# Substitutions in a nanobody designed against an ArsR family regulator

A helical glutamate, approached by both side chains and backbone of the binder, marks the site on this target, an ArsR family transcriptional regulator from Haloarculaceae. The binder is a nanobody (VHH). However plausible they look, the structures and binding effects described here are computed, not measured.

Target sequence: MSKDWEPETVFEVIGSEEVRRILAAANVDPVSVQALSDRLDASEPTVYRRVNVCQEYDLLREDTRVDADGNHYKVYETTLERVCFELDGGGFEVDIELHRELVEENTTVRDGESKSDSKQ

Starting nanobody: QLQLVETGGGLVKPGGSLRLSCVVSGFKISLFDAAWVRQAPGKELEWVSSIEAFEGSPYYEDSVKGRFTISTDNAKNTLYLQMSSLKPEDTAVYYCARESLASDSLAYWGQGTQVTVSS

The two are predicted to dock like this:
Amino acid sequence: MSKDWEPETVFEVIGSEEVRRILAAANVDPVSVQALSDRLDASEPTVYRRVNVCQEYDLLREDTRVDADGNHYKVYETTLERVCFELDGGGFEVDIELHRELVEENTTVRDGESKSDSKQ
Amino acid sequence: QLQLVETGGGLVKPGGSLRLSCVVSGFKISLFDAAWVRQAPGKELEWVSSIEAFEGSPYYEDSVKGRFTISTDNAKNTLYLQMSSLKPEDTAVYYCARESLASDSLAYWGQGTQVTVSS
Repeated sequence: MSKDWEPETVFEVIGSEEVRRILAAANVDPVSVQALSDRLDASEPTVYRRVNVCQEYDLLREDTRVDADGNHYKVYETTLERVCFELDGGGFEVDIELHRELVEENTTVRDGESKSDSKQ
Repeated sequence: QLQLVETGGGLVKPGGSLRLSCVVSGFKISLFDAAWVRQAPGKELEWVSSIEAFEGSPYYEDSVKGRFTISTDNAKNTLYLQMSSLKPEDTAVYYCARESLASDSLAYWGQGTQVTVSS
């Protein structure tokens, strides 16, 4: 299910480079905030805030994984498939396609250690 | 549509207190950085206080630190500025504002509420 979006909201959210990079990374494989922080060279608090925005608008789904030490951690996977902007009738119309809630299953094997290298 | 509406301004004597409210609609206040900015008569806009999205970490301009408290009530979708120990130099129009994710700057503003501190 997708939310009704105002075109302005879509432009703002997709207009964020951080959001686009998060969605792109999480489209390849489910990723944790720590992995996103490392890949994007952004602080974990910054990544976490953008992940929360994405979740609010149903652009990411959350899953829980267990590491080798038995610790639970969250990973995120992109649900966004396509955004289409059309100029019609003197205004922009936006179509958003999300991956069906029933289609995506995580097949990820256990991720590694409790903590990997991090970068500021 | 995105909307921010400030209320709670008024006339108060020095040393008094006011609580400003900013009711927002079209978005959840907890998801975005938000701020109070003021403009005294004939002066430039002055940042007063900010609150970070999600964690709610507050920040204050030095002259208001210890006297003003920024907060949110997510259930009411409202940003607050609790002002105490008010001084004549706090007289200004107070605006609430929200960041834009596209520009990483304050881009959405209310119309402001007047605060006047006078004997």

Numbering runs sequentially along each chain and follows no antibody scheme. The glutamate is target Glu12. At the start it forms a salt bridge with binder Arg98, hydrogen-bonds to Tyr108 and the Leu101 backbone, and rests against Ala102, all in CDR3. Binder Glu55 and Glu99 pair with target Arg49 and Arg50, respectively, and binder Lys28 pairs with target Glu56. Each step is compared with the parent, the best design up to that point.

## p.Phe32Tyr

The CDR1 substitution p.Phe32Tyr ranks better and becomes the parent. Phenylalanine only grazes target Glu12 and Tyr57, whereas tyrosine keeps the ring and hydrogen-bonds to Tyr57. The added hydroxyl may account for the gain, although other contacts also shift: binder Phe54 trades target Tyr48 for Val53, and binder Tyr108 loses its hydrogen bond to target Glu12.

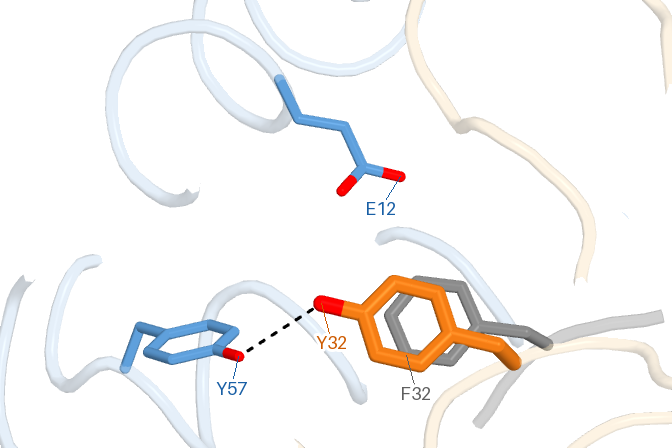
The p.Phe32Tyr site, with the old side chain in gray, the new one in orange, and target Glu12 and Tyr57 in blue. In every panel, a dashed line is a polar contact in that particular model; the text goes by what most predictions agree on, which may be fewer bonds.

## p.Ala102Tyr

With p.Ala102Tyr in CDR3, computed binding goes down sharply. The alanine methyl group sits against target Glu12 and Gly15, where the absence of a glycine side chain allows a close approach. An aromatic ring probably does not fit, though the variant cannot be placed reliably. Ala102 stays.

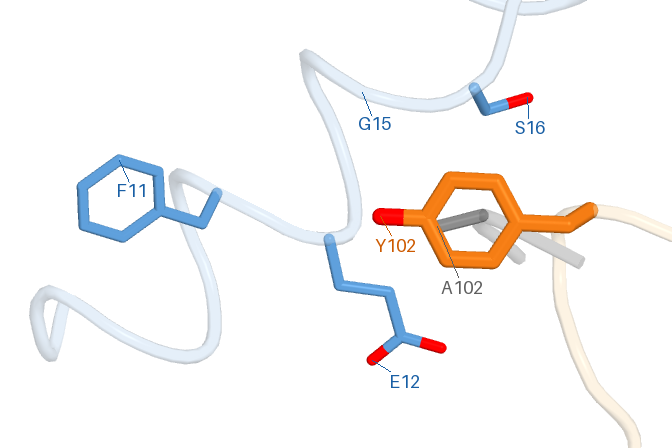
The p.Ala102Tyr site with target Phe11, Glu12, Gly15 and Ser16.

## p.Glu99Gln

The p.Glu99Gln variant, also in CDR3, ranks far worse and is dropped. Glu99 has only marginal contact with target Glu12 and Arg50 in the parent, and the variant's position is uncertain, so contacts alone do not explain the loss. Glutamine has a similar shape but no charge, which suggests that attraction to the target's arginines matters.

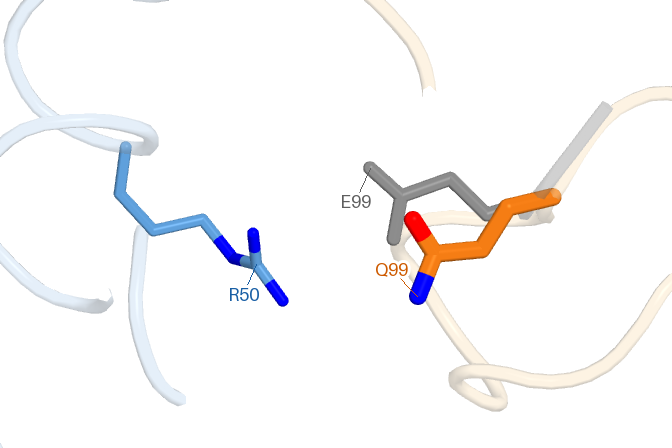
The p.Glu99Gln site beside target Arg50.

## p.Arg98Asn

Computed binding goes down with p.Arg98Asn in CDR3, and the parent stands. Arginine forms a salt bridge with target Glu12, while the short, neutral asparagine makes no lasting contact. Binder Ser100 and Tyr108 gain hydrogen bonds to Glu12, but these apparently cannot offset the lost ion pair and other losses, including the hydrogen bonds to target Glu8 and Tyr57.

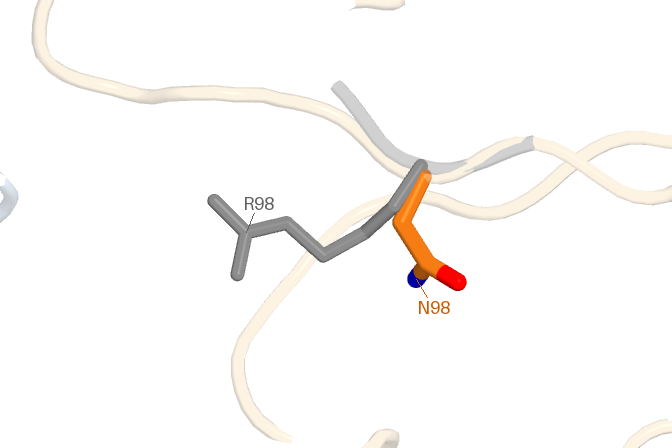
The p.Arg98Asn site, with the old binder laid onto the new pose and no target residue near enough to draw.

## p.Ala53Tyr

In CDR2, p.Ala53Tyr ranks worse and is not kept. Alanine brushes target Arg49, and tyrosine finds no stable partner despite its size. Neighboring binder Phe54 loses its packing against target Asn52 and Val53, and binder Tyr32 loses its hydrogen bond, so the added bulk may unsettle the nearby loops.

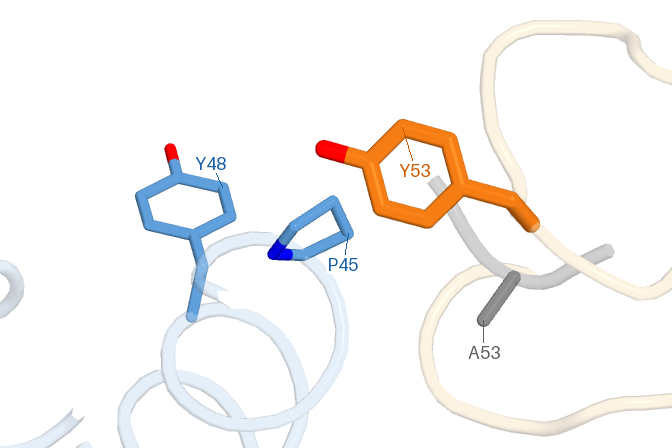
The p.Ala53Tyr site with target Pro45 and Tyr48, the old binder laid onto the new pose.

## p.Ala102Asp

Introducing p.Ala102Asp into CDR3 lowers computed binding, so alanine remains. Its fit against target Glu12 and Gly15 gives way to a poorly defined complex. Aspartate would bring both extra volume and a negative charge close to Glu12, and either could be unfavorable.

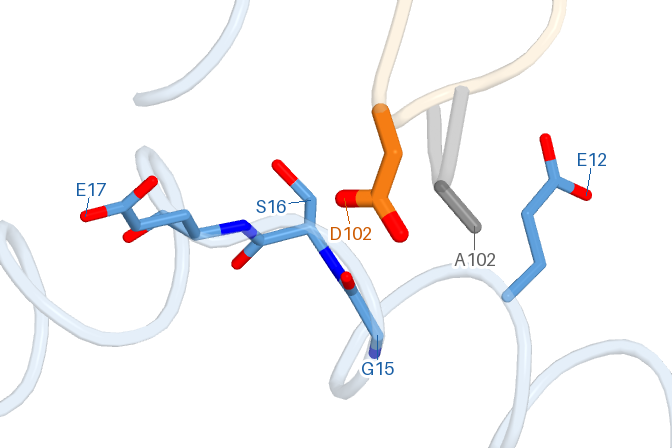
The p.Ala102Asp variant laid onto the parent's pose, with target Glu12, Gly15, Ser16 and Glu17.

## p.Lys28Pro

The CDR1 substitution p.Lys28Pro ranks worse and is set aside. Lysine pairs with target Glu56, and the model finds no dependable arrangement for the variant. Proline cannot supply that salt bridge and also restricts the backbone; this step does not separate the two effects.

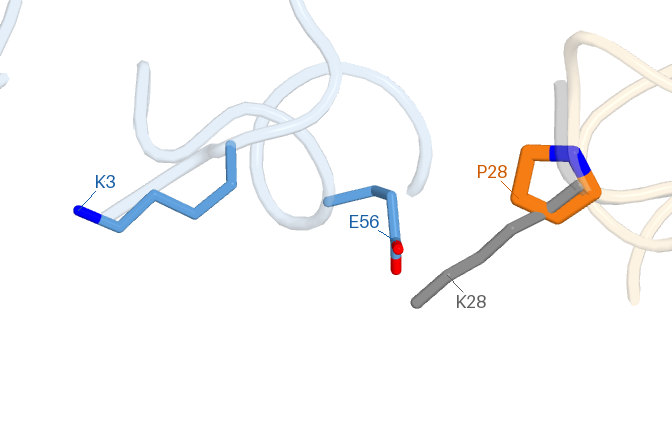
The p.Lys28Pro site with target Lys3 and Glu56.

## p.Leu101Thr

Computed binding goes down steeply with p.Leu101Thr in CDR3, and leucine is retained. Leucine lies against target Glu12 and Arg50 while its backbone hydrogen-bonds to Glu12. The variant has no trustworthy placement, but a short, polar threonine would probably cover the nonpolar stems of these charged residues poorly.

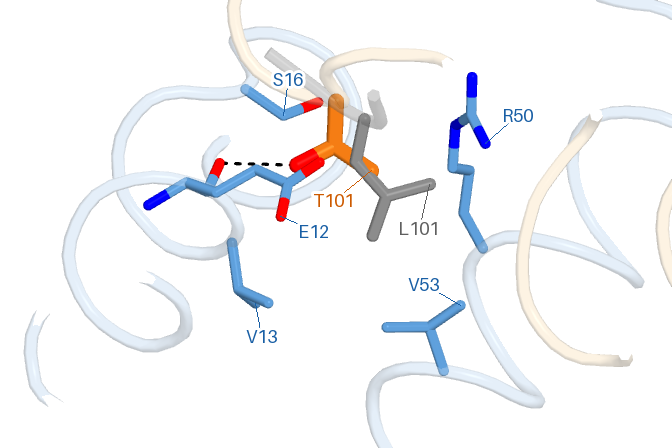
The p.Leu101Thr site with target Glu12, Val13, Ser16, Arg50 and Val53.

## p.Ala102Arg

The CDR3 variant p.Ala102Arg ranks worse, leaving the parent unchanged. A positive charge might seem suited to target Glu12, yet no clear binding mode replaces alanine's contact with Glu12 and Gly15. Aromatic, acidic and basic replacements all lose ground, which points to size as the likely constraint.

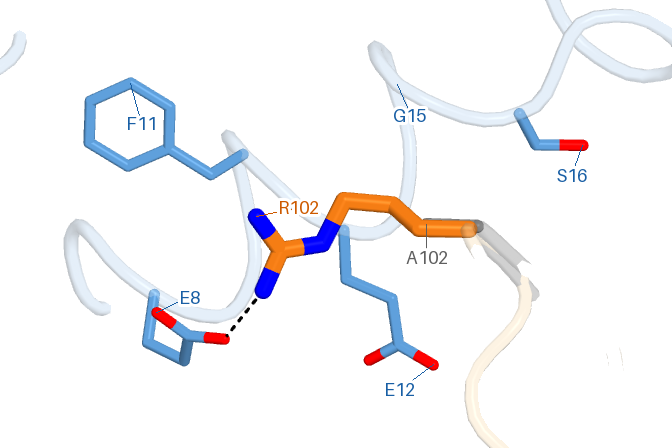
The p.Ala102Arg site with target Glu8, Phe11, Glu12, Gly15 and Ser16.

## p.Arg98Tyr

With p.Arg98Tyr in CDR3, the design ranks far worse and is discarded. Tyrosine cannot reproduce the salt bridge to target Glu12, and the variant's contacts are too uncertain to interpret. Since a small and a large neutral residue both fall short, this position appears to need arginine's charge and reach.

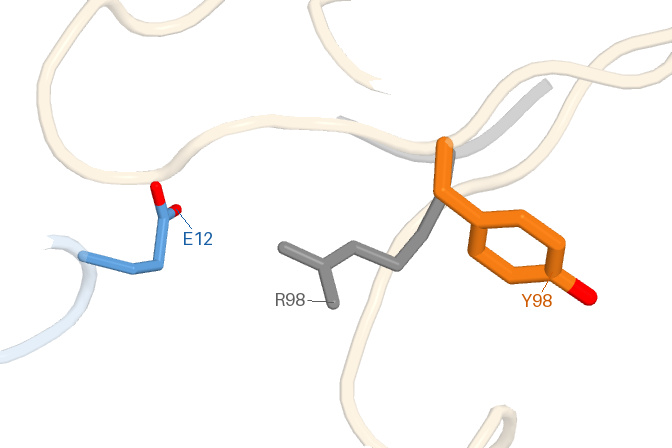
The p.Arg98Tyr site beside target Glu12.

## p.Leu101Val

The CDR3 substitution p.Leu101Val sends computed binding down and is not adopted. Leucine's contacts with target Glu12 and Arg50 have no reliably modelled counterpart. Valine and threonine are both shorter and branch close to the backbone, so shape probably matters. The milder loss with valine suggests that hydrophobicity helps too.

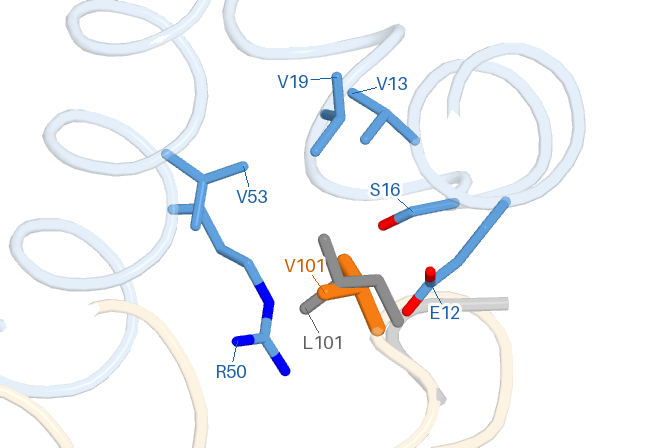
The p.Leu101Val site with target Glu12, Val13, Ser16, Val19, Arg50 and Val53.

## p.Phe54Tyr

With p.Phe54Tyr in CDR2, computed binding goes up, and the substitution joins Tyr32 in the parent. Phenylalanine lies against target Arg49, Asn52 and Val53; tyrosine shifts along the helix to Pro45, Tyr48 and Arg49. Binder Leu31 takes up target Asn52 and Val53, and binder Ala53 settles against target Arg49. This broader packing plausibly outweighs the loss of the hydrogen bond between binder Tyr32 and target Tyr57.

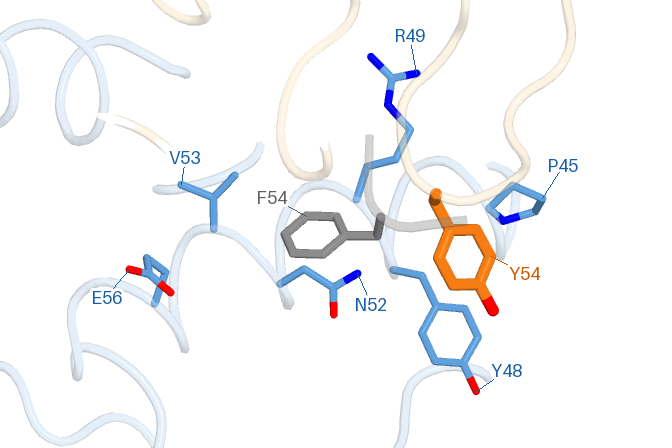
The p.Phe54Tyr site with target Pro45, Tyr48, Arg49, Asn52, Val53 and Glu56.

## p.Asp33Trp

In CDR1, p.Asp33Trp ranks worse and is rejected. Aspartate forms a salt bridge with target Arg49 in this parent, whereas tryptophan only skims it. Binder Glu52 picks up a salt bridge to that arginine, but binder Ala53 and Tyr54 stop packing against it. A compact acid seems to suit this spot better than a bulky ring.

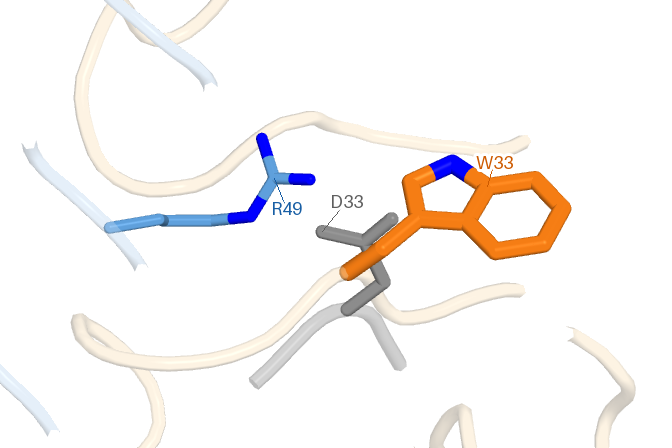
The p.Asp33Trp site beside target Arg49.

## p.Tyr32Val/p.Tyr54Trp

Combining p.Tyr32Val/p.Tyr54Trp across CDR1 and CDR2 brings a large drop in computed binding, so both tyrosines stay. In the parent, Tyr32 lightly contacts target Glu12, Val53 and Tyr57, and Tyr54 rests on target Pro45, Tyr48 and Arg49. The variant's orientation is unresolved. Removing one ring, enlarging the other, or both could be responsible.

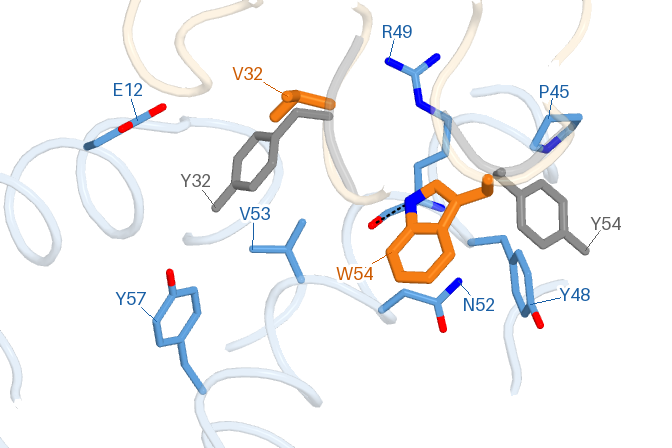
The p.Tyr32Val/p.Tyr54Trp sites with target Glu12, Pro45, Tyr48, Arg49, Asn52, Val53 and Tyr57.

## p.Asp104Asn

The CDR3 substitution p.Asp104Asn ranks about level with the parent and is not carried forward. Aspartate has no persistent target contact, and asparagine just reaches target Arg50. Binder Glu52 gains a salt bridge to target Arg49 without evident benefit. The charge at binder position 104 appears dispensable.

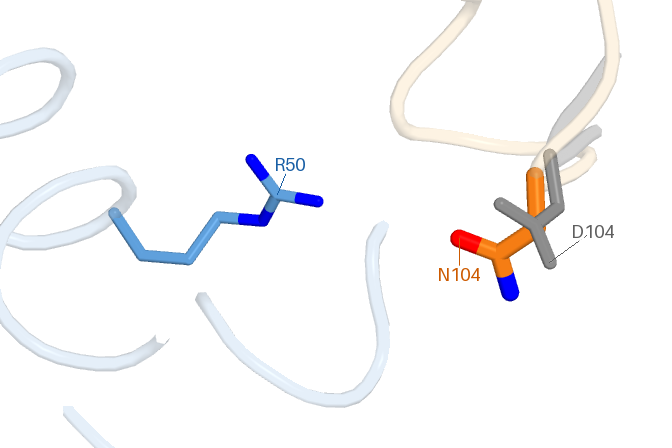
The p.Asp104Asn site beside target Arg50.

## p.Ile29Val

Computed binding is essentially unchanged by p.Ile29Val in CDR1, and the parent stands. Neither side chain engages the target consistently, which may be why trimming one carbon is tolerated. The salt bridge from binder Glu52 to target Arg49 appears here as well.

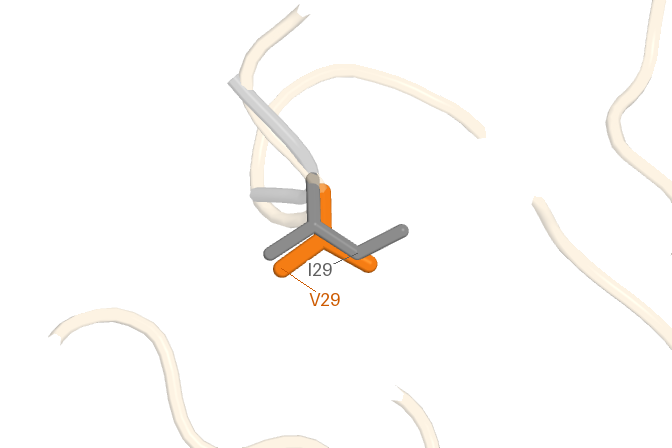
The p.Ile29Val site, with no target residue near enough to draw.

## p.Ile29Val/p.Ala107Gly

The pair p.Ile29Val/p.Ala107Gly, in CDR1 and CDR3, ranks better and becomes the parent. Neither position holds a target contact before or after, and binder Leu31 loses its packing against target Val53, so the contacts do not explain the gain. Because Val29 alone is neutral, Gly107 seems to contribute, perhaps through backbone freedom, but whether it needs Val29 is untested.

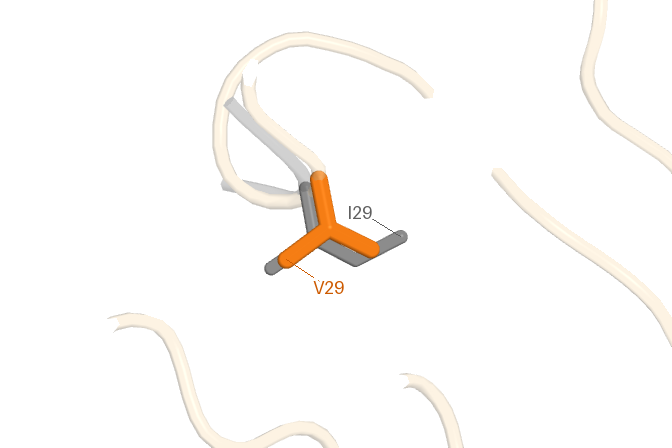
The p.Ile29Val site in the paired variant, with no target residue near enough to draw.

## The resulting design

The best design overall carries p.Ile29Val/p.Phe32Tyr/p.Phe54Tyr/p.Ala107Gly. It ranks far better than the starting nanobody, and its interface is predicted with moderate confidence.

Final nanobody: QLQLVETGGGLVKPGGSLRLSCVVSGFKVSLYDAAWVRQAPGKELEWVSSIEAYEGSPYYEDSVKGRFTISTDNAKNTLYLQMSSLKPEDTAVYYCARESLASDSLGYWGQGTQVTVSS

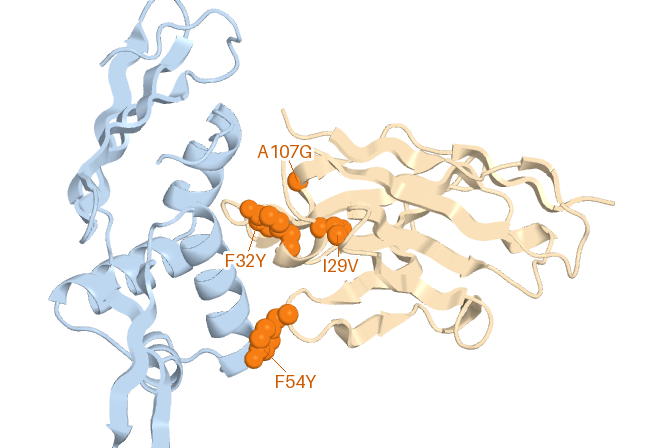
The whole final complex, with the target in pale blue, the binder in pale orange and the side chains that differ from the start as orange spheres.

## What this target wants from a binder

Around target Glu12, the predictions favor a closely fitted CDR3: arginine at 98 for the salt bridge, leucine at 101 to cover target Glu12, Arg50 and Val53, and a small alanine at 102 against target Gly15. They also favor complementary charges, with binder Lys28 facing target Glu56, binder Asp33 facing target Arg49, and binder Glu99 facing target Arg50.

Tyrosine is preferred to phenylalanine at binder positions 32 and 54. In the final model, the first rests against target Val53 and the second against target Pro45, Tyr48 and Arg49. Binder Val29 and Gly107 are favored as a pair without steady target contact.

The changes to avoid, according to the predictions, are enlarging binder position 53 or 102, shortening Leu101, removing the charge at 28, 33, 98 or 99, and combining valine at 32 with tryptophan at 54.